Biochemist: The target is a protein from Shimia abyssi containing an LmrA/YxaF-like transcriptional regulator C-terminal domain.

Its sequence is: MVLDHVDRWFEQNIFAVLEGGNPALAIETMFASVTEYFQSGGRICLVGIFALDATRDHFSDQIAGYFDRWLDSLATCLVCQGFSENCAQIISTQVVAMIQGAIILARATGDAGHFFGAVTQAGKRLCRRSE

The starting minibinder, 87 residues long, is: SFLEELAEEFVKALKKVLREMEKKGNNDAELAREAFMNFIDFMEFLYKANKALKKVKKEGKKELEKEIYEIFKKHVKRLEEVLARVN

Co-folded model of the target and the binder:
Amino acid sequence: MVLDHVDRWFEQNIFAVLEGGNPALAIETMFASVTEYFQSGGRICLVGIFALDATRDHFSDQIAGYFDRWLDSLATCLVCQGFSENCAQIISTQVVAMIQGAIILARATGDAGHFFGAVTQAGKRLCRRSE
Amino acid sequence: SFLEELAEEFVKALKKVLREMEKKGNNDAELAREAFMNFIDFMEFLYKANKALKKVKKEGKKELEKEIYEIFKKHVKRLEEVLARVN
């Protein structure tokens, strides 16, 4: 079932990494996992599109829950690294949005450059821990 | 594609570094930051390489890919140097 695949992906690539026992490596491990998923032909961006569907159902509610948890766990990791709570929330939203948007653009256009470029910029935002 | 295959290989090398750091309980913030900077630099390289491959004529594509591969090996070597410092 599609939800079983989505649940496994989030658990293996996002939640286990960001909510695991080593916050010092969590964010960069997440980026590595997302990049690996993209290179294997992953379609996580389609899940985001379903969350924007005008017709609400249990599938859409579960997807929203996954994204809410992703945003929260990433922001928590950034606070642990010295970001203020407000900055961590803003940056988390930007990074998740950039990753999702990059996958959509890369798949829609057939140009992986959109993914490479967006991940570069998202990563650079996270390298400024003192900001 | 060619660049996607390089990205997959690079990420495998990066994940090996991150796994060894976690396994050894290595909390060296500078070493972790260095591994992350290597990843960012590599993604930026792939972005630029992608643009260059789109501009080259079909006859020159394989030669450009050879040049890209040599640069890719340098990025991987930097990761291997980080791995050696973890161990």
């Amino acid at each position: 079932m599609v939800l079983d695949h989505v649940d496994r992906w989030f658990e293996q690539n996002i939640f286990a990494v960001l909510e695991g026992g080593n916050p010092a490596l969590a964010i960069e491990t997440m980026f590595a996992s997302v990049t690996e998923y993209f290179q294997s032909g992953g379609r996580i961006c389609l899940v985001g599109i379903f969350a924007l569907d005008a017709t609400r159902d249990h599938f859409s509610d579960q997807i929203a829950g996954y994204f809410d948890r992703w945003l929260d766990s990433l922001a928590t990791c950034l606070v642990c690294q010295g970001f203020s709570e407000n900055c961590a929330q803003i940056i988390s939203t930007q990074v998740v949005a950039m990753i999702q948007g990059a996958i959509i653009l890369a798949r829609a256009t057939g140009d992986a450059g959109h993914f490479f470029g967006a991940v570069t910029q998202a990563g650079k935002r996270l390298c400024r821990r003192s900001e | 594609s060619f660049l996607e295959e390089l990205a997959e290989e690079f990420v495998k090398a990066l994940k090996k570094v991150l796994r060894e750091m976690e396994k050894k309980g290595n909390n060296d913030a500078e070493l972790a930051r260095e591994a992350f900077m290597n990843f960012i630099d590599f993604m930026e390289f792939l972005y630029k390489a992608n643009k260059a491959l789109k501009k080259v004529k079909k006859e020159g594509k394989k030669e450009l890919e050879k040049e890209i591969y040599e640069i890719f090996k340098k990025h991987v070597k930097r990761l291997e140097e980080v791995l050696a410092r973890v161990n």

What site does it cover?

Structural biologist: A mostly helical surface, where target Phe31, Phe116, Val119 and Leu126 lie among charged residues such as Glu28, Glu36, Asp111 and Lys124. The binder meets it with helices 1 and 2. All structures and outcomes here are computed, not measured. Each trial makes one or more swaps in the best design so far, called the reference, and is compared with it.

Biochemist: What happens in the first trial, A7L/V11E/L18I/E22D?

Structural biologist: The modelled interaction gets much weaker. In the reference, binder Ala7 rests against target Gln39, binder Val11 against target Ala32 and Thr35, and binder Leu18 against target Glu28 and Thr29. Binder Glu22 only grazes the surface. A charge in place of the packed valine may be costly, but the variant has no reliable pose and the swaps can't be separated.

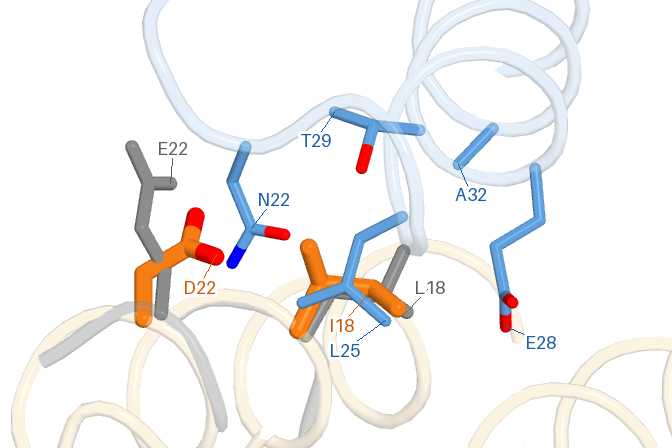
L18I/E22D laid onto the reference pose near target Leu25, Glu28 and Thr29, with old side chains gray, new ones orange and target residues blue. Here and below, any dashes link polar atoms that lie close in one sampled model; a bond that most other predictions lack is treated as absent in the text.

Biochemist: And F36S, on helix 2?

Structural biologist: It is less likely to bind, by the model. Binder Phe36 spans target Glu28, Phe31, Gly123, Leu126 and Cys127. The new contacts are uncertain, but serine is probably too small and polar to cover that largely hydrophobic patch.

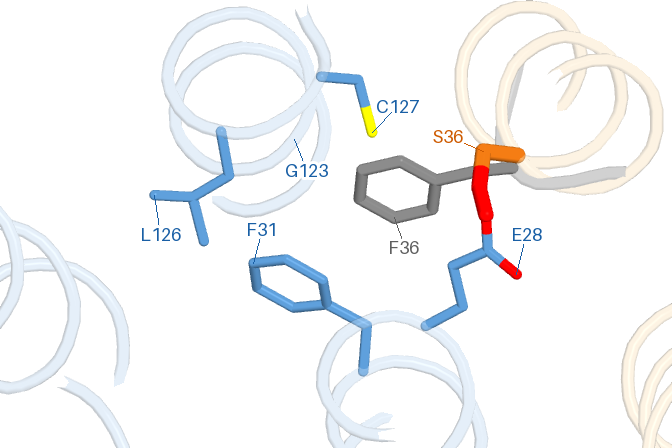
F36S with target Glu28, Phe31, Gly123, Leu126 and Cys127.

Biochemist: How does E4N/L18N/F36Y/K54H fare?

Structural biologist: The calculation strongly disfavors it and settles on no clear arrangement. Tyrosine keeps the ring of binder Phe36 but adds a hydroxyl, asparagine makes binder position 18 polar, and histidine may not preserve the salt bridge from binder Lys54 to target Asp111. Any of these, or the change to binder Glu4, could contribute.

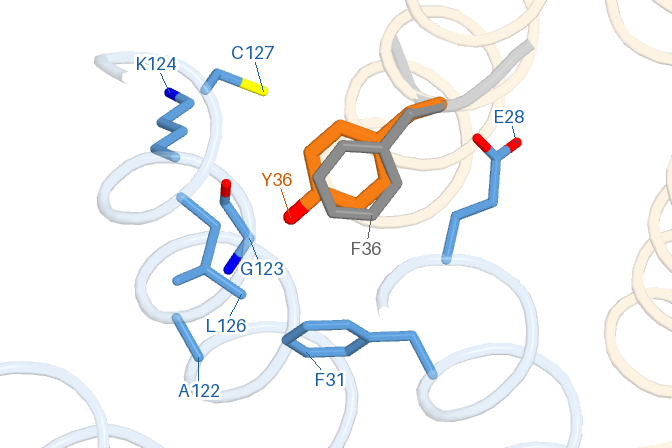
F36Y laid onto the reference pose, with target Glu28, Phe31, Leu126 and Cys127.

Biochemist: What about N50H?

Structural biologist: It is expected to be a weaker binder. Binder Asn50 hydrogen-bonds to target Asp111 and sits against Gly113. A bulkier ring may not reproduce that geometry, though the histidine can't be placed with confidence.

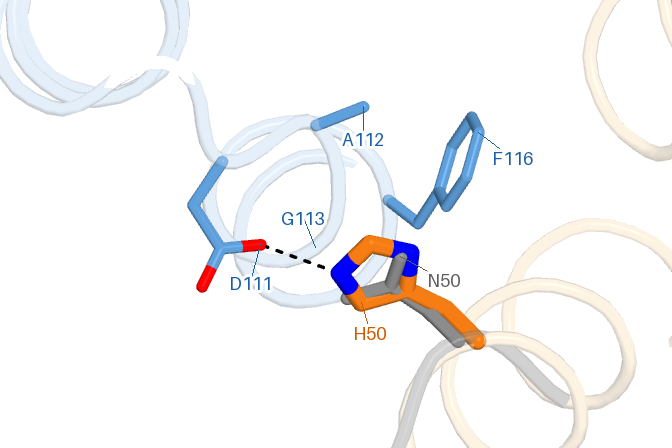
N50H beside target Asp111, Ala112, Gly113 and Phe116.

Biochemist: M43L exchanges one hydrophobic side chain for another. What does that do?

Structural biologist: It makes the design much less likely to bind, by the model. Binder Met43 lies against target Val119 and Thr120. There is no dependable pose for leucine, but its branched shape may fit poorly where a long, flexible methionine can settle.

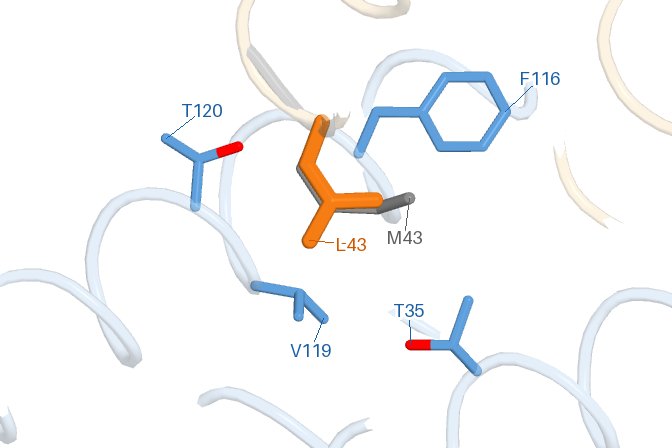
M43L with target Thr35, Phe116, Val119 and Thr120.

Biochemist: K15R exchanges one positive side chain for another. What does that do?

Structural biologist: The modelled interaction gets stronger. Binder Lys15, on helix 1, forms a salt bridge with target Glu36. Arginine keeps it, adds a hydrogen bond to target Ser33, and lies against target Ala32 and Glu36. Its broad guanidinium group can serve neighboring partners at once, which probably explains the gain. This becomes the reference.

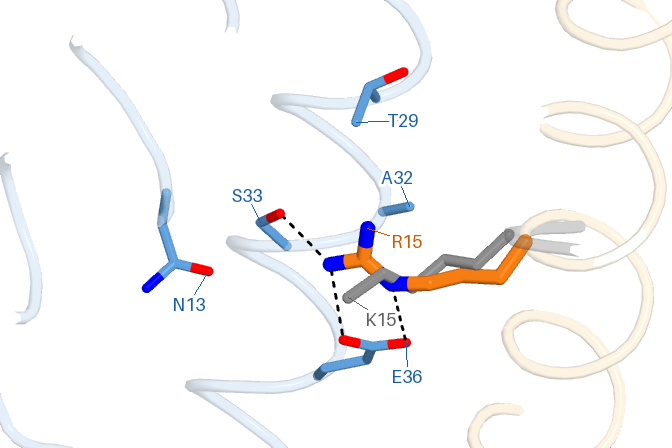
K15R with target Ala32, Ser33 and Glu36.

Biochemist: How does E4I/F36R/F39W/I40Q compare with that?

Structural biologist: It is expected to be a much weaker binder. Binder Arg36 forms a salt bridge with target Glu28 but gives up the phenylalanine's contacts with target Phe31, Gly123, Leu126 and Cys127. Binder Met37 also leaves that cysteine. The other swapped positions keep their partners, so lost hydrophobic cover is the likeliest cause, although this trial doesn't isolate it.

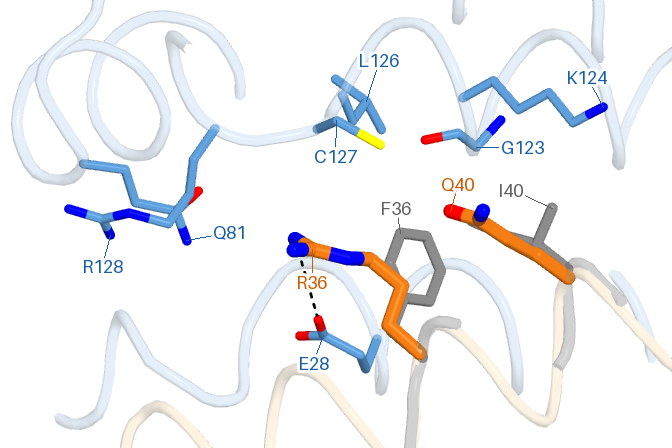
F36R/I40Q with target Glu28, Gly123, Lys124 and Cys127.

Biochemist: What comes of L14Y?

Structural biologist: It is favored by the calculation. Binder Leu14 hardly reaches target Ala32, whereas tyrosine rests against both that alanine and target Glu28. The larger ring seems to fill unused space beside helix 1, even though binder Ile40 loses contact with target Lys124. The reference now carries L14Y/K15R.

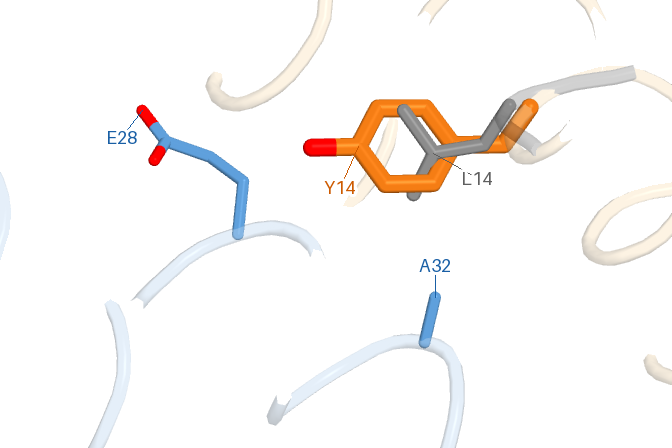
L14Y beside target Glu28 and Ala32.

Biochemist: And the charge reversal E65K?

Structural biologist: The modelled interaction is about the same. Binder position 65, on helix 3, makes no lasting target contact with either side chain. Elsewhere, binder Glu22 picks up target Asn22 while binder Tyr14 slips off target Glu28. The swap isn't kept.

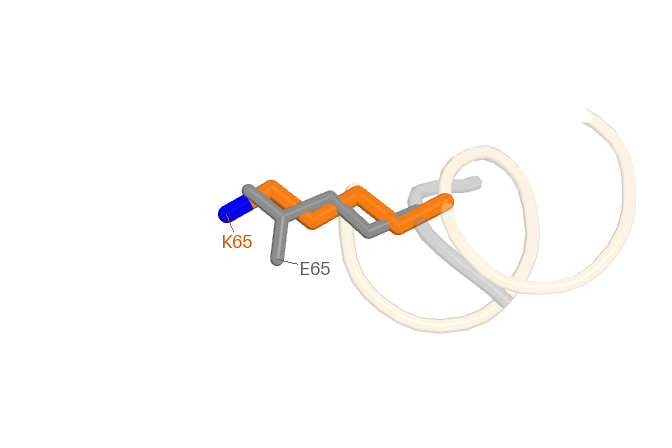
E65K, with no target residue close enough to be drawn.

Biochemist: What does R33V do?

Structural biologist: The variant is less likely to bind, by the model. Binder Arg33 reaches from helix 2 to hydrogen-bond with the backbone of target Cys127. Valine is short, has no side-chain donor and makes no steady contact, which plausibly accounts for the loss. Binder Met21 also leaves target Leu25.

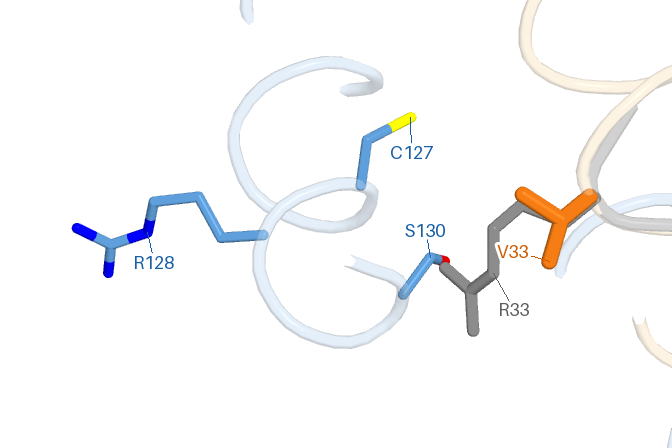
R33V near target Cys127, Arg128 and Ser130.

Biochemist: How about L18Q?

Structural biologist: The modelled interaction gets far weaker. Binder Leu18 lies across target Glu28 and Thr29. Glutamine keeps the threonine contact and even hydrogen-bonds there, but loses the glutamate, while binder Val11 comes off target Ala32. Apparently the new bond doesn't repay the lost packing and the cost of stripping water from an amide.

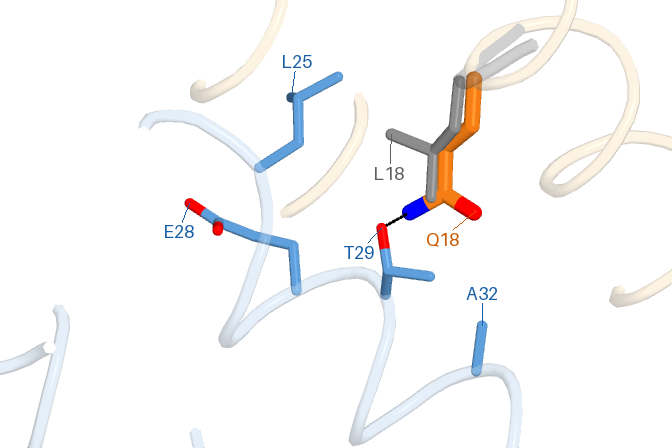
L18Q with target Leu25, Glu28, Thr29 and Ala32.

Biochemist: And E4S, near the start of helix 1?

Structural biologist: It is expected to bind about as well as the reference, which stays. Binder Glu4 touches target Phe38, Gln39 and Ala112, and serine trades that for a hydrogen bond to the glutamine. Some packing elsewhere also goes, including binder Leu3 on target Phe116. Either the new bond compensates or those contacts contribute little.

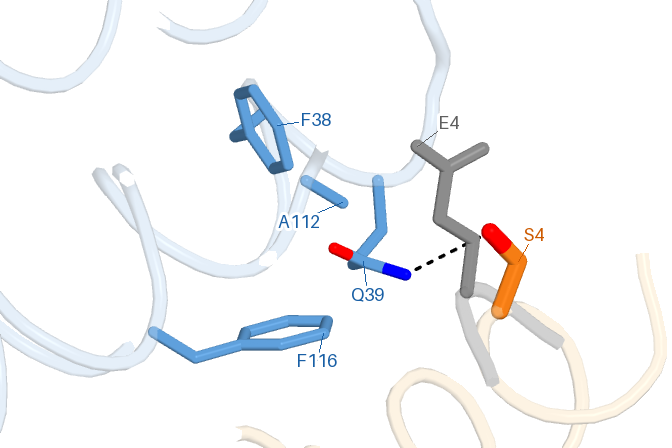
E4S with target Phe38, Gln39, Ala112 and Phe116.

Biochemist: What happens with A32M on the binder's helix 2?

Structural biologist: It is strongly disfavored by the calculation. Binder Ala32 only brushes target Leu25 and Glu28, while methionine presses against both and against target Ala24. Binder Met43 also gains a backbone hydrogen bond with target Thr120. These added contacts don't explain the result; crowding is one possibility.

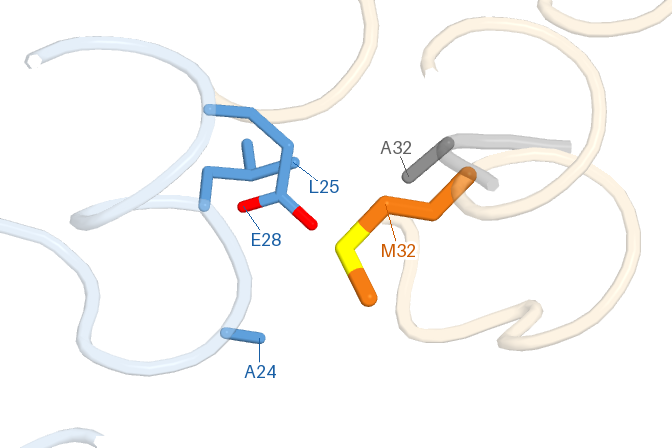
A32M beside target Ala24, Leu25 and Glu28.

Biochemist: What is the outcome for R15I/R33I/I40S/Y47T?

Structural biologist: By the model, it is far less likely to bind, and its placement is unresolved. Isoleucines can't supply the polar bonds of binder Arg15 and Arg33. The other swaps shrink binder Ile40, which covers target Thr120 and Gly123, and binder Tyr47, which covers target Gly113, Phe116 and Gly117. Each swap's share is unknown.

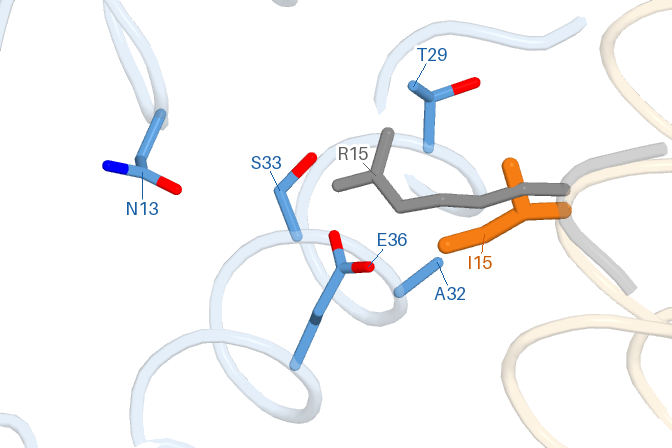
R15I with target Ala32, Ser33 and Glu36.

Biochemist: And an aromatic residue at binder position 33, R33Y?

Structural biologist: That is expected to be a weaker binder. Tyrosine reaches target Cys127 but lacks arginine's hydrogen bond to its backbone. With the valine result, this suggests the bond matters more than mere contact. Both variants also separate binder Tyr14 from target Glu28, but so does the neutral E65K.

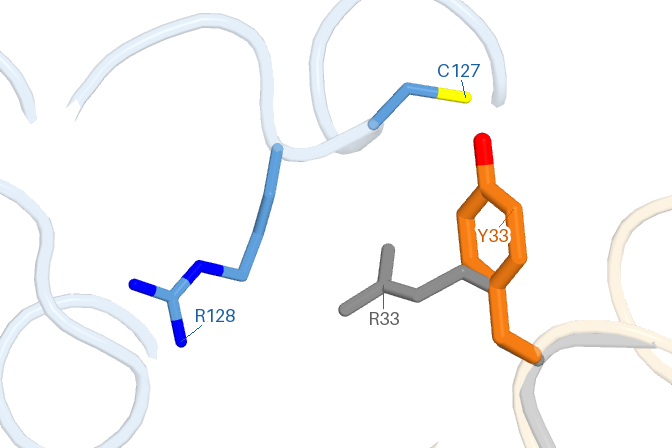
R33Y near target Cys127 and Arg128.

Biochemist: How does E4Y/R15S/M43R/E44F do?

Structural biologist: The calculation heavily disfavors it and offers no trustworthy pose. The swaps remove the salt bridges from binder Arg15 to target Glu36 and from binder Glu44 to target Lys124. They also put a charge where binder Met43 meets target Phe116 and Val119. All are plausible costs, but none is isolated.

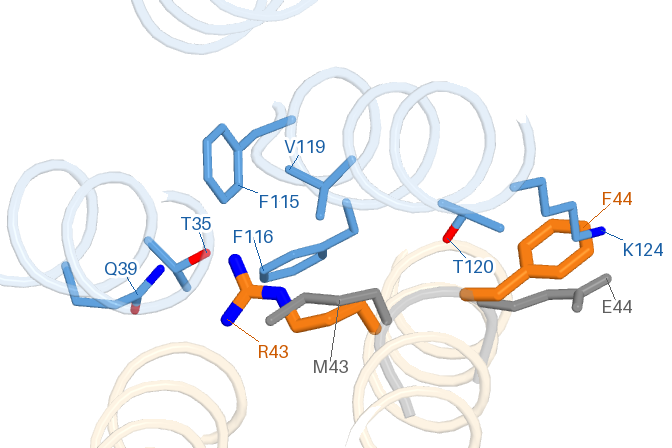
M43R/E44F laid onto the reference pose, with target Phe116, Val119, Thr120 and Lys124.

Biochemist: What about E44V by itself?

Structural biologist: The modelled interaction becomes much weaker. Besides pairing with target Lys124, binder Glu44 rests on target Thr120 and makes a backbone hydrogen bond with it. Valine's position is uncertain, but it has neither the charge nor the reach, which probably matters here.

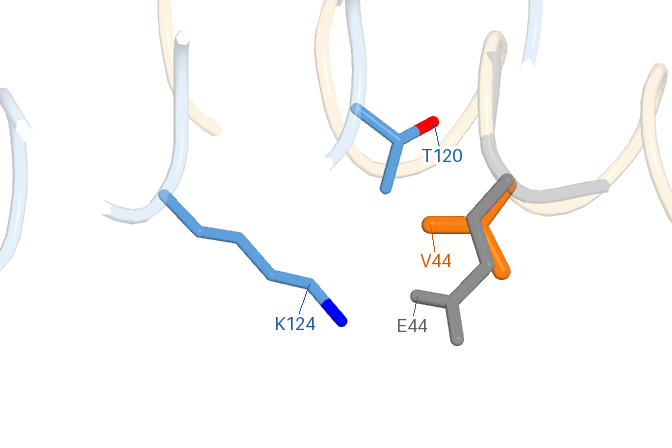
E44V with target Thr120 and Lys124.

Biochemist: And N50S?

Structural biologist: It is disfavored by the calculation. Serine scarcely reaches target Asp111 and Gly113, losing the hydrogen bond and close fit of binder Asn50. Since the larger histidine also fares worse, asparagine's length and geometry seem to suit this spot.

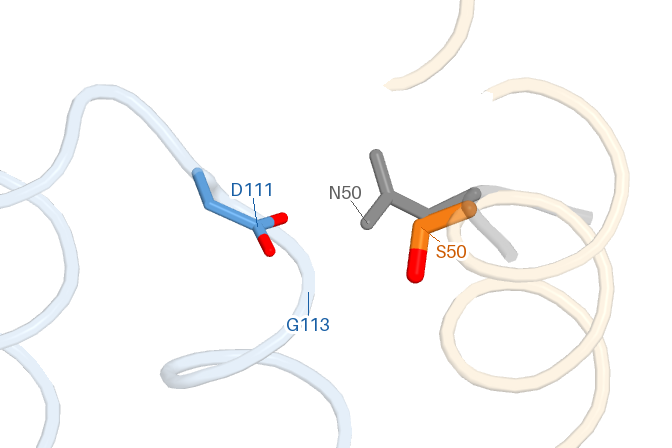
N50S beside target Asp111 and Gly113.

Biochemist: What does M21R/A29P/A35Q/E59G give?

Structural biologist: A design that is expected to be a stronger binder, and it becomes the reference. Binder Arg21 keeps methionine's contact with target Leu25 and adds a salt bridge to target Glu28. Binder Tyr14 now hydrogen-bonds to that glutamate, and binder Gln35 skims it. Binder Pro29 and Gly59 have no steady target contact.

Nearby, binder Glu22 gains target Leu25 and binder Phe36 gains target Ile27, while binder Tyr14 leaves target Ala32 and binder Phe39 leaves target Val119. The polar bonds around target Glu28 are an attractive explanation, but no single swap can be credited.

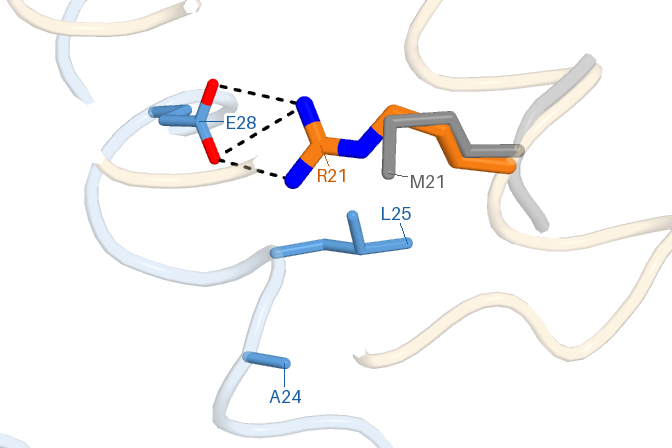
M21R with target Ala24, Leu25 and Glu28.

Biochemist: Which design is best overall?

Structural biologist: That one, carrying L14Y/K15R/M21R/A29P/A35Q/E59G. By the model, it is far more likely to bind than the starting design, and its interface is confidently predicted.

Its sequence is: SFLEELAEEFVKAYRKVLREREKKGNNDPELAREQFMNFIDFMEFLYKANKALKKVKKGGKKELEKEIYEIFKKHVKRLEEVLARVN

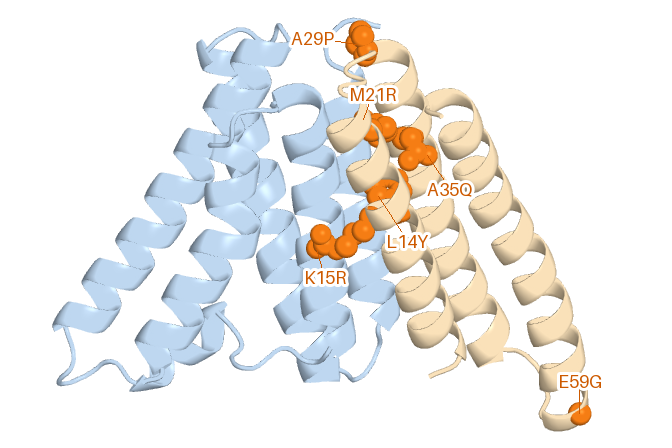
The whole final complex, with the target pale blue, the binder pale orange and side chains that differ from the start as orange spheres.

Biochemist: So what does this target want from a binder?

Structural biologist: The predictions favor closely fitted hydrophobic side chains: binder Phe36 over target Phe31 and Leu126, binder Met43 on target Val119, and binder Leu18 across target Glu28 and Thr29. Binder Ile40 and Tyr47 extend that surface, though neither is swapped alone.

Around these, they favor polar groups that reach specific partners. On helix 1, that means binder Arg15 for target Ser33 and Glu36, and binder Tyr14, possibly with Arg21, for target Glu28. On helix 2, it means binder Arg33 for the backbone of target Cys127, binder Glu44 for target Lys124, and binder Asn50 for target Asp111.

The binder appears to tolerate serine at position 4 and lysine at 65. The predictions argue against polar replacements at binder positions 18 and 36, leucine at 43, methionine's bulk at 32, and swaps that give up the polar bonds at 33, 44 and 50.